Target, a cold-shock protein from Actinomycetota: MPQGTIKSFDHGTRSGSLVLDDMTEFAYDTATFQASALAELRIGQRVRFDLEGSGDDRRVTNLQLVSL

Starting antibody Fv: VH: QVQLQQPGAELVKPGASVKLSCKASGYTPPKSAINWVKQRPGQGLEWIGNVFTGFDMENYNEKFKNKATLTVDTSSSTAYMQLSSLTSDDSAFYYCVRAESPRGFYWGQGTLVTVSA VL: EIVMTQAAPSVPVTPGESVSISCRSSKSLELDEDLILLNWFLQRPGQSPQLLIYRASKRASGVPDRFSGSGSETAFTLRTSRVEAEDVGVYYCMQSLQAPFTFGSGTKLELK

Here is the predicted structure of the unmutated complex.
Amino acid sequence: MPQGTIKSFDHGTRSGSLVLDDMTEFAYDTATFQASALAELRIGQRVRFDLEGSGDDRRVTNLQLVSL
Amino acid sequence: QVQLQQPGAELVKPGASVKLSCKASGYTPPKSAINWVKQRPGQGLEWIGNVFTGFDMENYNEKFKNKATLTVDTSSSTAYMQLSSLTSDDSAFYYCVRAESPRGFYWGQGTLVTVSA
Amino acid sequence: EIVMTQAAPSVPVTPGESVSISCRSSKSLELDEDLILLNWFLQRPGQSPQLLIYRASKRASGVPDRFSGSGSETAFTLRTSRVEAEDVGVYYCMQSLQAPFTFGSGTKLELK
Repeated sequence: MPQGTIKSFDHGTRSGSLVLDDMTEFAYDTATFQASALAELRIGQRVRFDLEGSGDDRRVTNLQLVSL
Repeated sequence: QVQLQQPGAELVKPGASVKLSCKASGYTPPKSAINWVKQRPGQGLEWIGNVFTGFDMENYNEKFKNKATLTVDTSSSTAYMQLSSLTSDDSAFYYCVRAESPRGFYWGQGTLVTVSA
Repeated sequence: EIVMTQAAPSVPVTPGESVSISCRSSKSLELDEDLILLNWFLQRPGQSPQLLIYRASKRASGVPDRFSGSGSETAFTLRTSRVEAEDVGVYYCMQSLQAPFTFGSGTKLELK
């Protein structure tokens, strides 16, 4: 599972964005957040995740906090 | 187009510390990743670490964890790397490299650090 | 840590020839079929490195179209057609999948 850092979390929509260590950015949608069973995400939190699909259909899934 | 400005050279003594600067000029996004890379003259490249300007997060290569300290001053758009307890093994070019997601790695011109008695 | 290997330390060329430079990684750099976190840099004599290729195959802005990149997972190739004198220098691959970022040892492109 790749790792990244939470760049944004919108409390209203419960969705946002994350970045890889090179600043490559992915959006995560409300369904992905809800499936994580997390109460919220904070900017700067370290996460691991999967990517499904490719190109414009690429979707973040299986979002988890990284415990260090 | 963003340019990274680094001083050309620093002459320092063994055992001392040096603080290298990397100033962004031009339009700079408020959040970026600044990477630091070491290159001994005529040799290959080693990644030291990075710092995220909009996050409380930095990553260090374990080899440099006790040698380098990375910081950012957002008010001046300047990243810093402090190298401590300098030895001759620290004599090298040090580059700052700004990652601009997803397409960019913009390199400064490098600072030549010379550690000499 | 992901090890990057460039087996050839140098490649001699004649101007106008095509050349390929190889790089291998100890771990797959492919997150999906369109997202492969492998970068190529050229360091010309006396200069800092310059990005040529990102995501294994995408040319960086301002890079001539004679440069191309290919490969997936753990095996990657940089190709340059019709080599010019300004293409002389050391070519490095770098993985940016995860920290610590790691470079290959470099391949020097030299004129015969």

Binder residues carry H: for the heavy chain or L: for the light chain, and are numbered sequentially along each. Residues without a prefix belong to the target. All structures and changes in binding here are computed, not measured.

The site centres on an acidic loop, Asp21 and Asp22, and the strand residues flanking it: Val19, Leu20 and Met23 to Phe26. At the start, the heavy chain covers Met23 and a patch around Thr5, Lys7 and Ile43. CDR-L3 meets the acidic loop, while CDR-L1 reaches Pro2, Phe26, Leu51 and Arg58. Each variant is compared with the parent sequence, meaning the best design up to that point.

## Variant 1: H:F52W

H:Phe52, in CDR-H2, rests against Asp21. What H:F52W produces is weaker predicted binding, and the parent sequence stays. The variant has no reliable pose, so the cause is uncertain. The larger indole may be hard to accommodate in the interface as it stands.

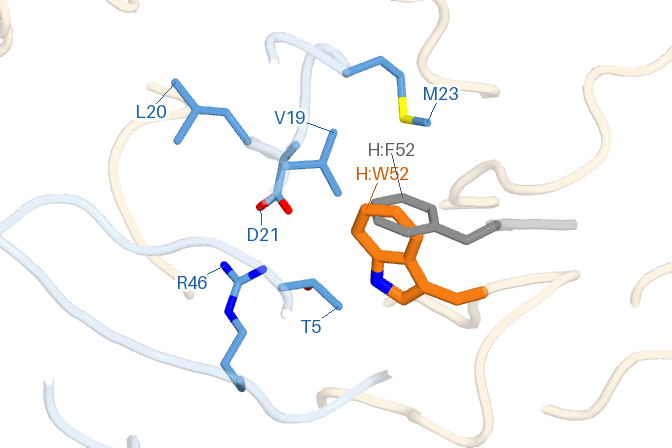
H:F52W near Val19, Asp21 and Met23, with the old side chain gray, the new one orange and target residues blue. The close-ups each come from a single predicted structure, whose polar contacts are dashed; a bond that most other predictions lack is treated as absent in the text.

## Variant 2: L:L37Y

L:Leu37, in CDR-L1, only grazes Leu20 and Asp22. Upon L:L37Y, the complex is predicted to form more readily, and the mutation joins the parent sequence. The tyrosine packs against Leu20, Asp22 and Thr24 and hydrogen-bonds to Thr24. Elsewhere, L:Leu31 gains contact with Phe26, and L:Ala99 with Asp21. A longer side chain with a polar tip probably suits this partly greasy, partly polar surface.

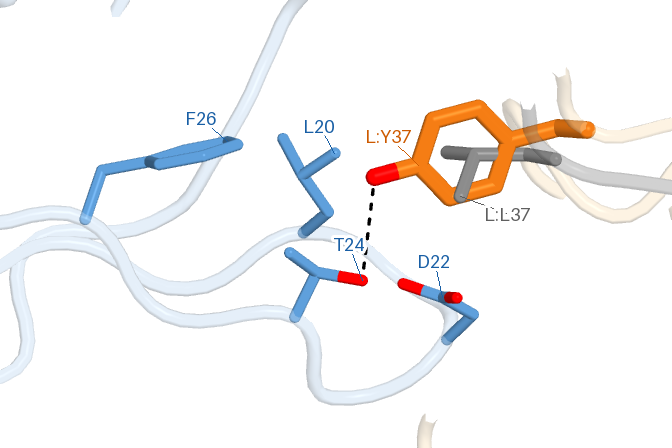
L:L37Y beside Leu20, Asp22, Thr24 and Phe26.

## Variant 3: L:A99L

L:Ala99, in CDR-L3, lies against Asp21 and makes a backbone hydrogen bond to it. With L:A99L, the binder is expected to hold the target less firmly, so alanine stays. Leucine still touches Asp21, but the hydrogen bond goes, as do the contacts of H:Asn50 and H:Phe52 with that residue. The extra bulk may disturb the fit around the acidic loop, despite new heavy-chain packing on Asp22.

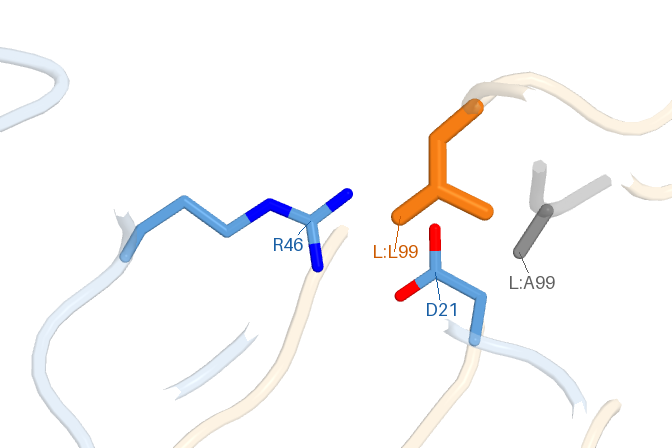
L:A99L with Asp21 and Arg46.

## Variant 4: H:N59K

H:Asn59, in CDR-H2, makes only glancing contact with Asp21. When H:N59K is introduced into the parent sequence, predicted binding declines, and the mutation is dropped. The lysine forms a salt bridge with Asp21 and a hydrogen bond to Thr5, but also brings its positive charge close to Arg46. That repulsion, along with lost packing at Val19 and Phe26, may outweigh the new bonds.

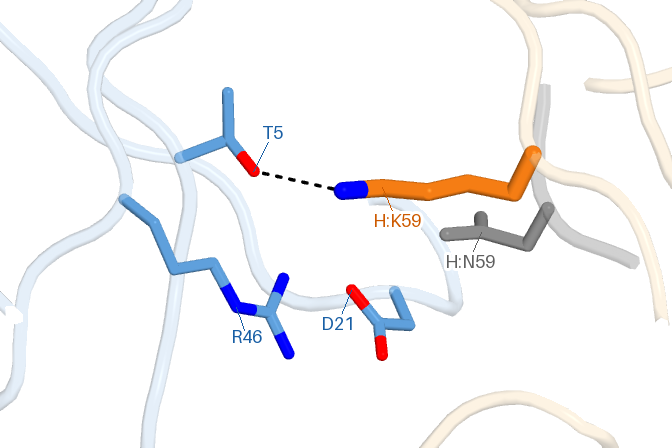
H:N59K among Thr5, Asp21 and Arg46.

## Variant 5: L:L31I

L:Leu31, in CDR-L1, sits on a hydrophobic patch made of Pro2, Phe26 and Leu51. Predicted binding with L:L31I worsens, and leucine is retained. Isoleucine keeps Pro2 and Leu51 but misses Phe26, and a new salt bridge from L:Asp34 to Arg58 does not compensate. The two side chains are the same size, so branching nearer the backbone probably makes the poorer fit.

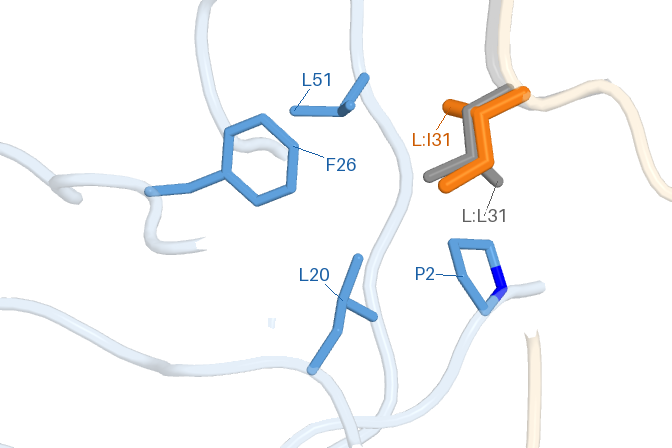
L:L31I with Pro2, Leu20, Phe26 and Leu51.

## Variant 6: L:L35K

L:Leu35, also in CDR-L1, packs against Phe26 and Arg58. With L:L35K on the binder, computed affinity falls far below that of the parent sequence, which is kept. No dependable pose emerges. Plausibly, lysine covers the aromatic ring less well and is repelled by the arginine.

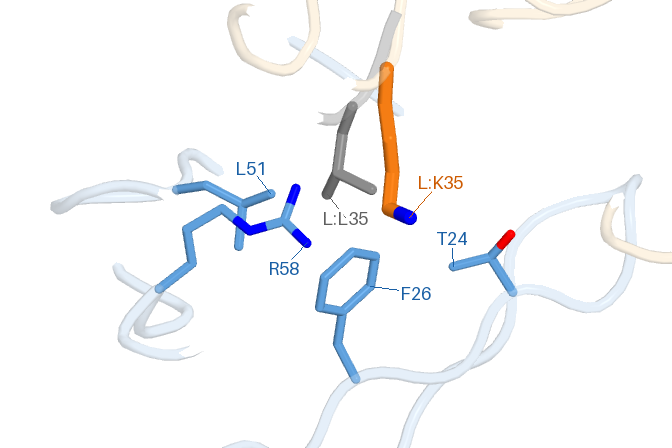
L:L35K near Thr24, Phe26, Leu51 and Arg58.

## Variant 7: L:L35F

The same leucine, against Phe26 and Arg58, now becomes phenylalanine. What L:L35F produces is much weaker predicted binding, so L:Leu35 remains. Again the binder cannot be placed with confidence. Since an uncharged, hydrophobic replacement also fares badly, the position seems to depend on leucine's size and shape as well as its greasiness.

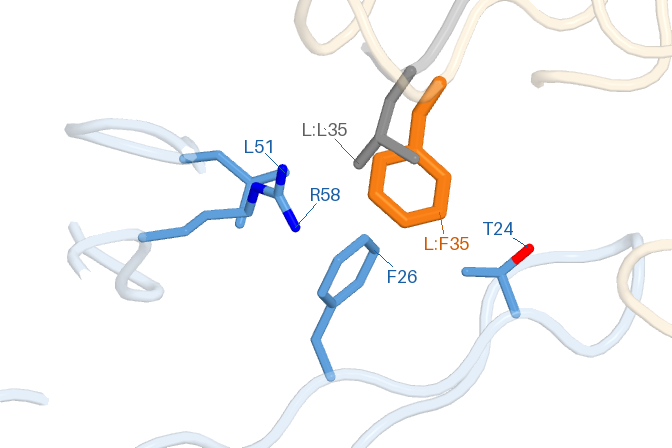
L:L35F near Thr24, Phe26, Leu51 and Arg58.

## Variant 8: L:S96T

L:Ser96, in CDR-L3, just brushes Asp22. Upon L:S96T, the modelled complex forms more readily, and the mutation is carried forward alongside L:L37Y. Threonine is equally marginal to the interface, and the only gain is H:Met57 packing against Asp21. The added methyl group might steady the loop, but the contacts do not explain the result.

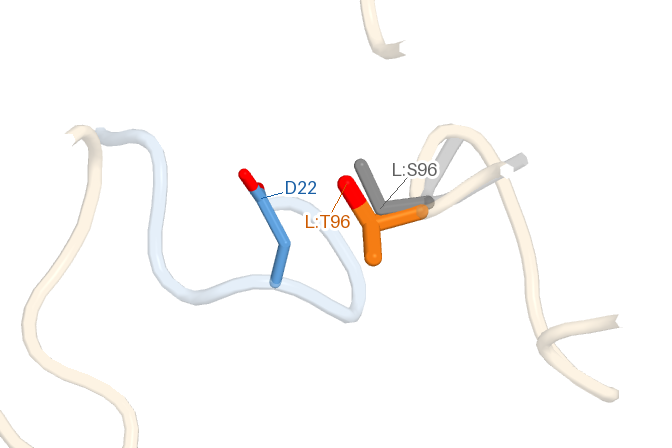
L:S96T next to Asp22.

## Variant 9: L:Y37L

L:Tyr37 covers Leu20, Asp22 and Thr24 and hydrogen-bonds to Thr24. With L:Y37L, which restores the starting residue, the binder is predicted to hold the target far less firmly, and tyrosine stays. Leucine reaches only Leu20. Other hydrogen bonds appear, including one from L:Arg55 to Thr24, but H:Ala33 leaves Met23 and H:Lys31 loses a salt bridge to Glu25. The tyrosine seems to help seat the heavy chain too.

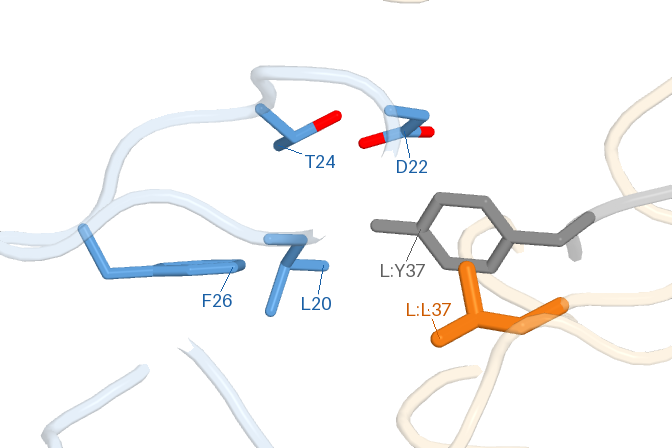
L:Y37L beside Leu20, Asp22, Thr24 and Phe26.

## Variant 10: L:A99L

L:Ala99 still touches Asp21 and bonds to it through the backbone. When L:A99L is introduced into the parent sequence, now carrying L:Thr96, predicted binding declines steeply, and the mutation is discarded. There is no trustworthy pose to inspect, though crowding at Asp21 would fit both this result and variant 3.

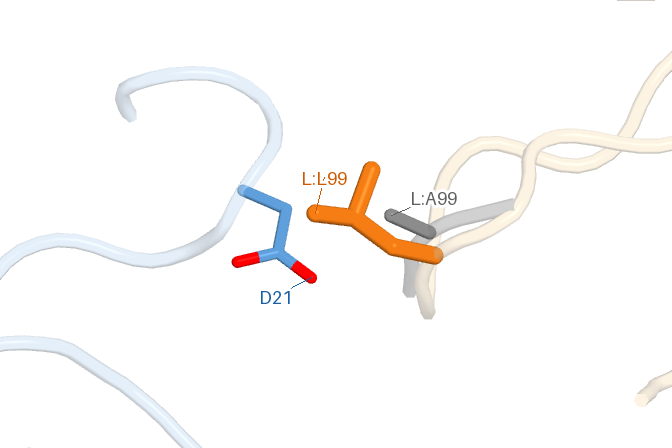
L:A99L at Asp21, with the variant laid onto the parent's pose.

## Variant 11: H:S101G

H:Ser101, in CDR-H3, hydrogen-bonds to Asp22 and lies against Met23. Predicted binding with H:S101G worsens sharply, so serine is kept. The binder's position is left unresolved. Glycine has no hydroxyl to offer the aspartate and also makes a loop more flexible, and either could account for the loss.

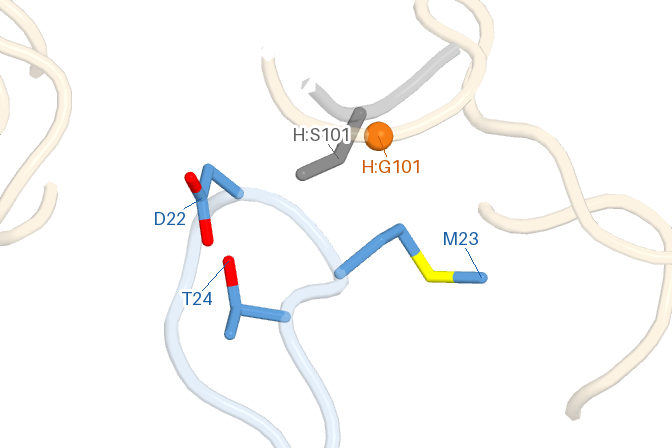
H:S101G with Asp22, Met23 and Thr24.

## Variant 12: H:M57T

H:Met57, in CDR-H2, spans Thr5 and Asp21. With H:M57T on the binder, expected affinity drops greatly, and the parent sequence is unchanged. Threonine instead touches Gly44 and hydrogen-bonds to its backbone. New contacts form at Arg46 and Arg58, while those of H:Ala33 with Met23, H:Lys31 with Glu25 and H:Asn50 with Asp21 disappear. The short, polar side chain appears to draw the binder away from the centre of the site.

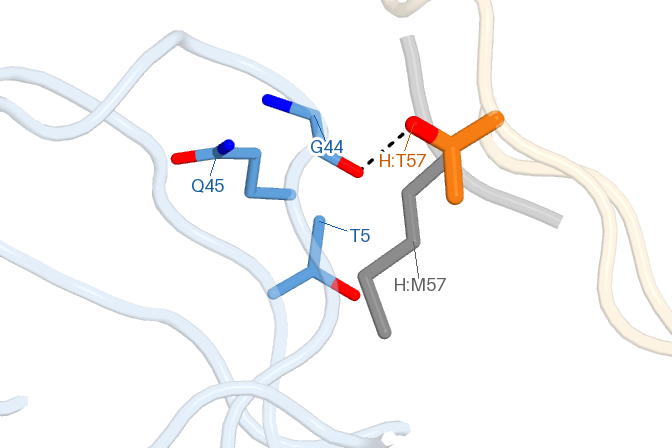
H:M57T near Thr5, Gly44 and Gln45, with the parent laid onto the variant's pose.

## Variant 13: H:F52W

In the current parent sequence, H:Phe52 contacts Val19 and Met23 as well as Asp21. What H:F52W produces here is tighter predicted binding, and it is adopted. Tryptophan touches the same residues, perhaps covering them more fully, although neighbouring CDR-H2 residues give up contacts with Val19 and Asp21. The contrast with variant 1 suggests that the light-chain mutations have positioned this site to take a larger ring. Their separate parts in that are not isolated.

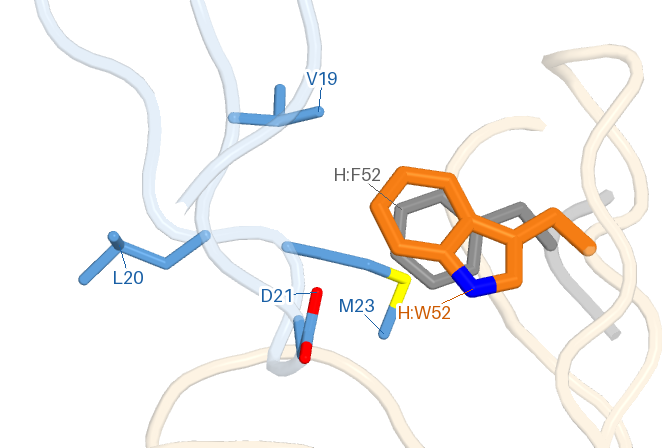
H:F52W against Val19, Leu20, Asp21 and Met23.

## Variant 14: L:Y37L

With H:Trp52 in place, L:Tyr37 packs on Leu20 and Asp22 and retains its hydrogen bond to Thr24. Upon L:Y37L, the complex is computed to form much less readily, so tyrosine is carried on. Leucine again meets only Leu20, and packing is lost at Met23, Leu51 and Arg58. New polar contacts with Gly55 and Arg58 do not make up for this, which supports an anchoring role for the tyrosine.

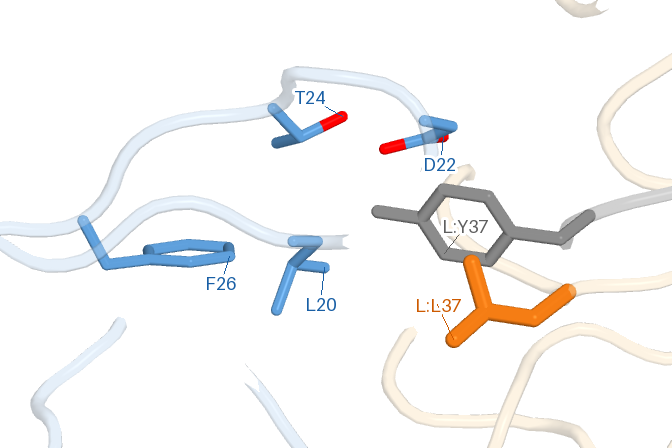
L:Y37L with Leu20, Asp22, Thr24 and Phe26.

## Variant 15: L:A99L

L:Ala99 has the same packing and backbone bond to Asp21 in the parent sequence that includes H:Trp52. With L:A99L, the binder holds the target less firmly in the prediction, and alanine remains. This time leucine preserves both interactions, so a broken hydrogen bond cannot be the whole explanation. H:Ala33 loses Met23 and H:Phe55 trades Thr5 for Val19, suggesting that the bulk displaces the heavy chain.

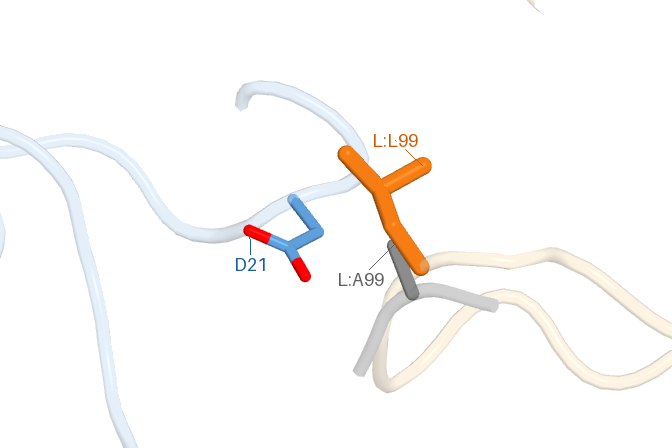
L:A99L beside Asp21.

## Variant 16: L:F101Y

L:Phe101, in CDR-L3, presses against Asp21. When L:F101Y is introduced into the parent sequence, modelled binding declines markedly, and the mutation is left out. The variant settles into no convincing pose. Only a hydroxyl has been added, so the ring's tip may lack either room or a hydrogen-bonding partner.

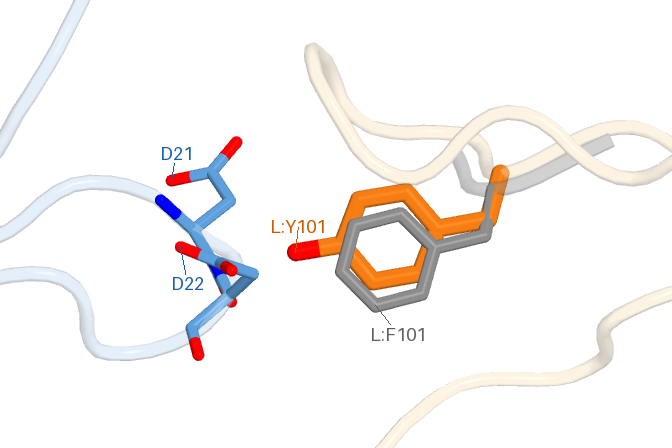
L:F101Y near Asp21 and Asp22, with the variant laid onto the parent's pose.

## Variant 17: H:A99L

H:Ala99, in CDR-H3 of the heavy chain, is at the limit of contact with Met23. Predicted binding with H:A99L holds about level, and the parent sequence stands. Leucine packs against Asp22 and Met23, so there is apparently room for it. The benefit of covering methionine may be offset by shielding a charged aspartate from water.

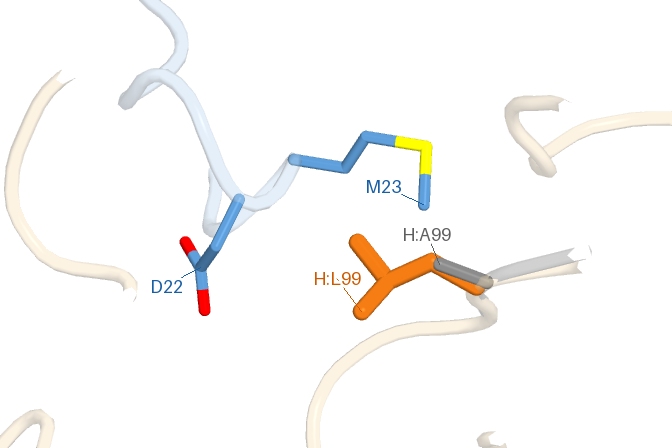
H:A99L with Asp22 and Met23.

## Variant 18: L:L31F

L:Leu31 now rests on Pro2 and Leu51. With L:L31F on the binder, predicted affinity decreases greatly, and leucine is kept. No credible pose is found, but the rigid ring may be too large for the patch. Together with the isoleucine result, this points to a narrow preference for leucine's shape.

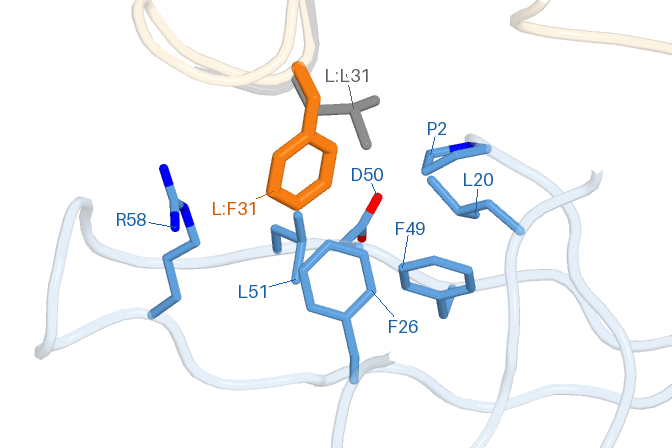
L:L31F near Pro2, Leu20, Phe26 and Leu51, with the variant laid onto the parent's pose.

## The resulting design

The best design overall is H:F52W + L:L37Y + L:S96T: VH: QVQLQQPGAELVKPGASVKLSCKASGYTPPKSAINWVKQRPGQGLEWIGNVWTGFDMENYNEKFKNKATLTVDTSSSTAYMQLSSLTSDDSAFYYCVRAESPRGFYWGQGTLVTVSA VL: EIVMTQAAPSVPVTPGESVSISCRSSKSLELDEDLIYLNWFLQRPGQSPQLLIYRASKRASGVPDRFSGSGSETAFTLRTSRVEAEDVGVYYCMQTLQAPFTFGSGTKLELK

It is predicted to bind far better than the starting Fv, with moderate confidence in the modelled interface. One possible weakness remains in H:Lys31, which lies close to the like-charged Lys7.

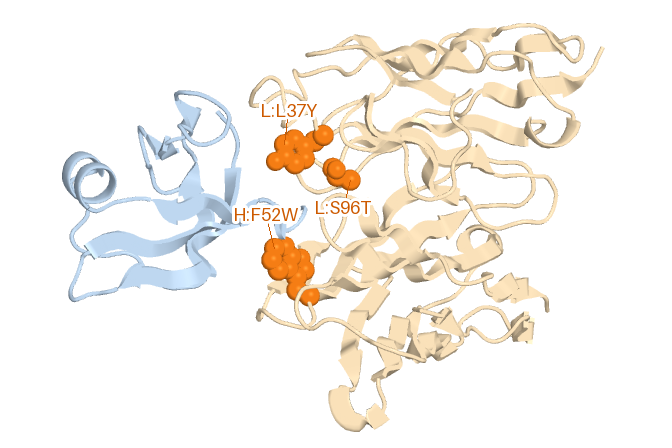
The final complex, with the target pale blue, the binder pale orange and side chains that differ from the start as orange spheres.

## What this target wants

The predictions favor a close fit around Asp21 and Asp22 and their flanking strands. The best-supported feature is tyrosine at L:37, long enough to cover Leu20 and Asp22 and bond to Thr24. Around the acidic loop, they favor a small alanine at L:99, phenylalanine at L:101, a hydrogen-bonding serine at H:101 and a long methionine at H:57. Threonine at L:96 helps for unclear reasons. Tryptophan at H:52, over Val19, Asp21 and Met23, is favored only in the background carrying both light-chain mutations.

At the edges, leucine is preferred at L:31 for Pro2 and Leu51, and at L:35 for Phe26 and Arg58. H:Phe55 on Thr5, Lys7 and Ile43, H:Ala33 on Met23 and the L:Asp32 salt bridge to Arg58 persist in the final model, but those positions are untested.

The predictions disfavor lysine near Arg46 or Arg58, phenylalanine in place of the two contacting CDR-L1 leucines, added bulk at L:99 or L:101, and shorter side chains at L:37, H:57 or H:101. A new salt bridge or hydrogen bond is a poor guide alone, since several variants gain one while losing packing and predicted affinity.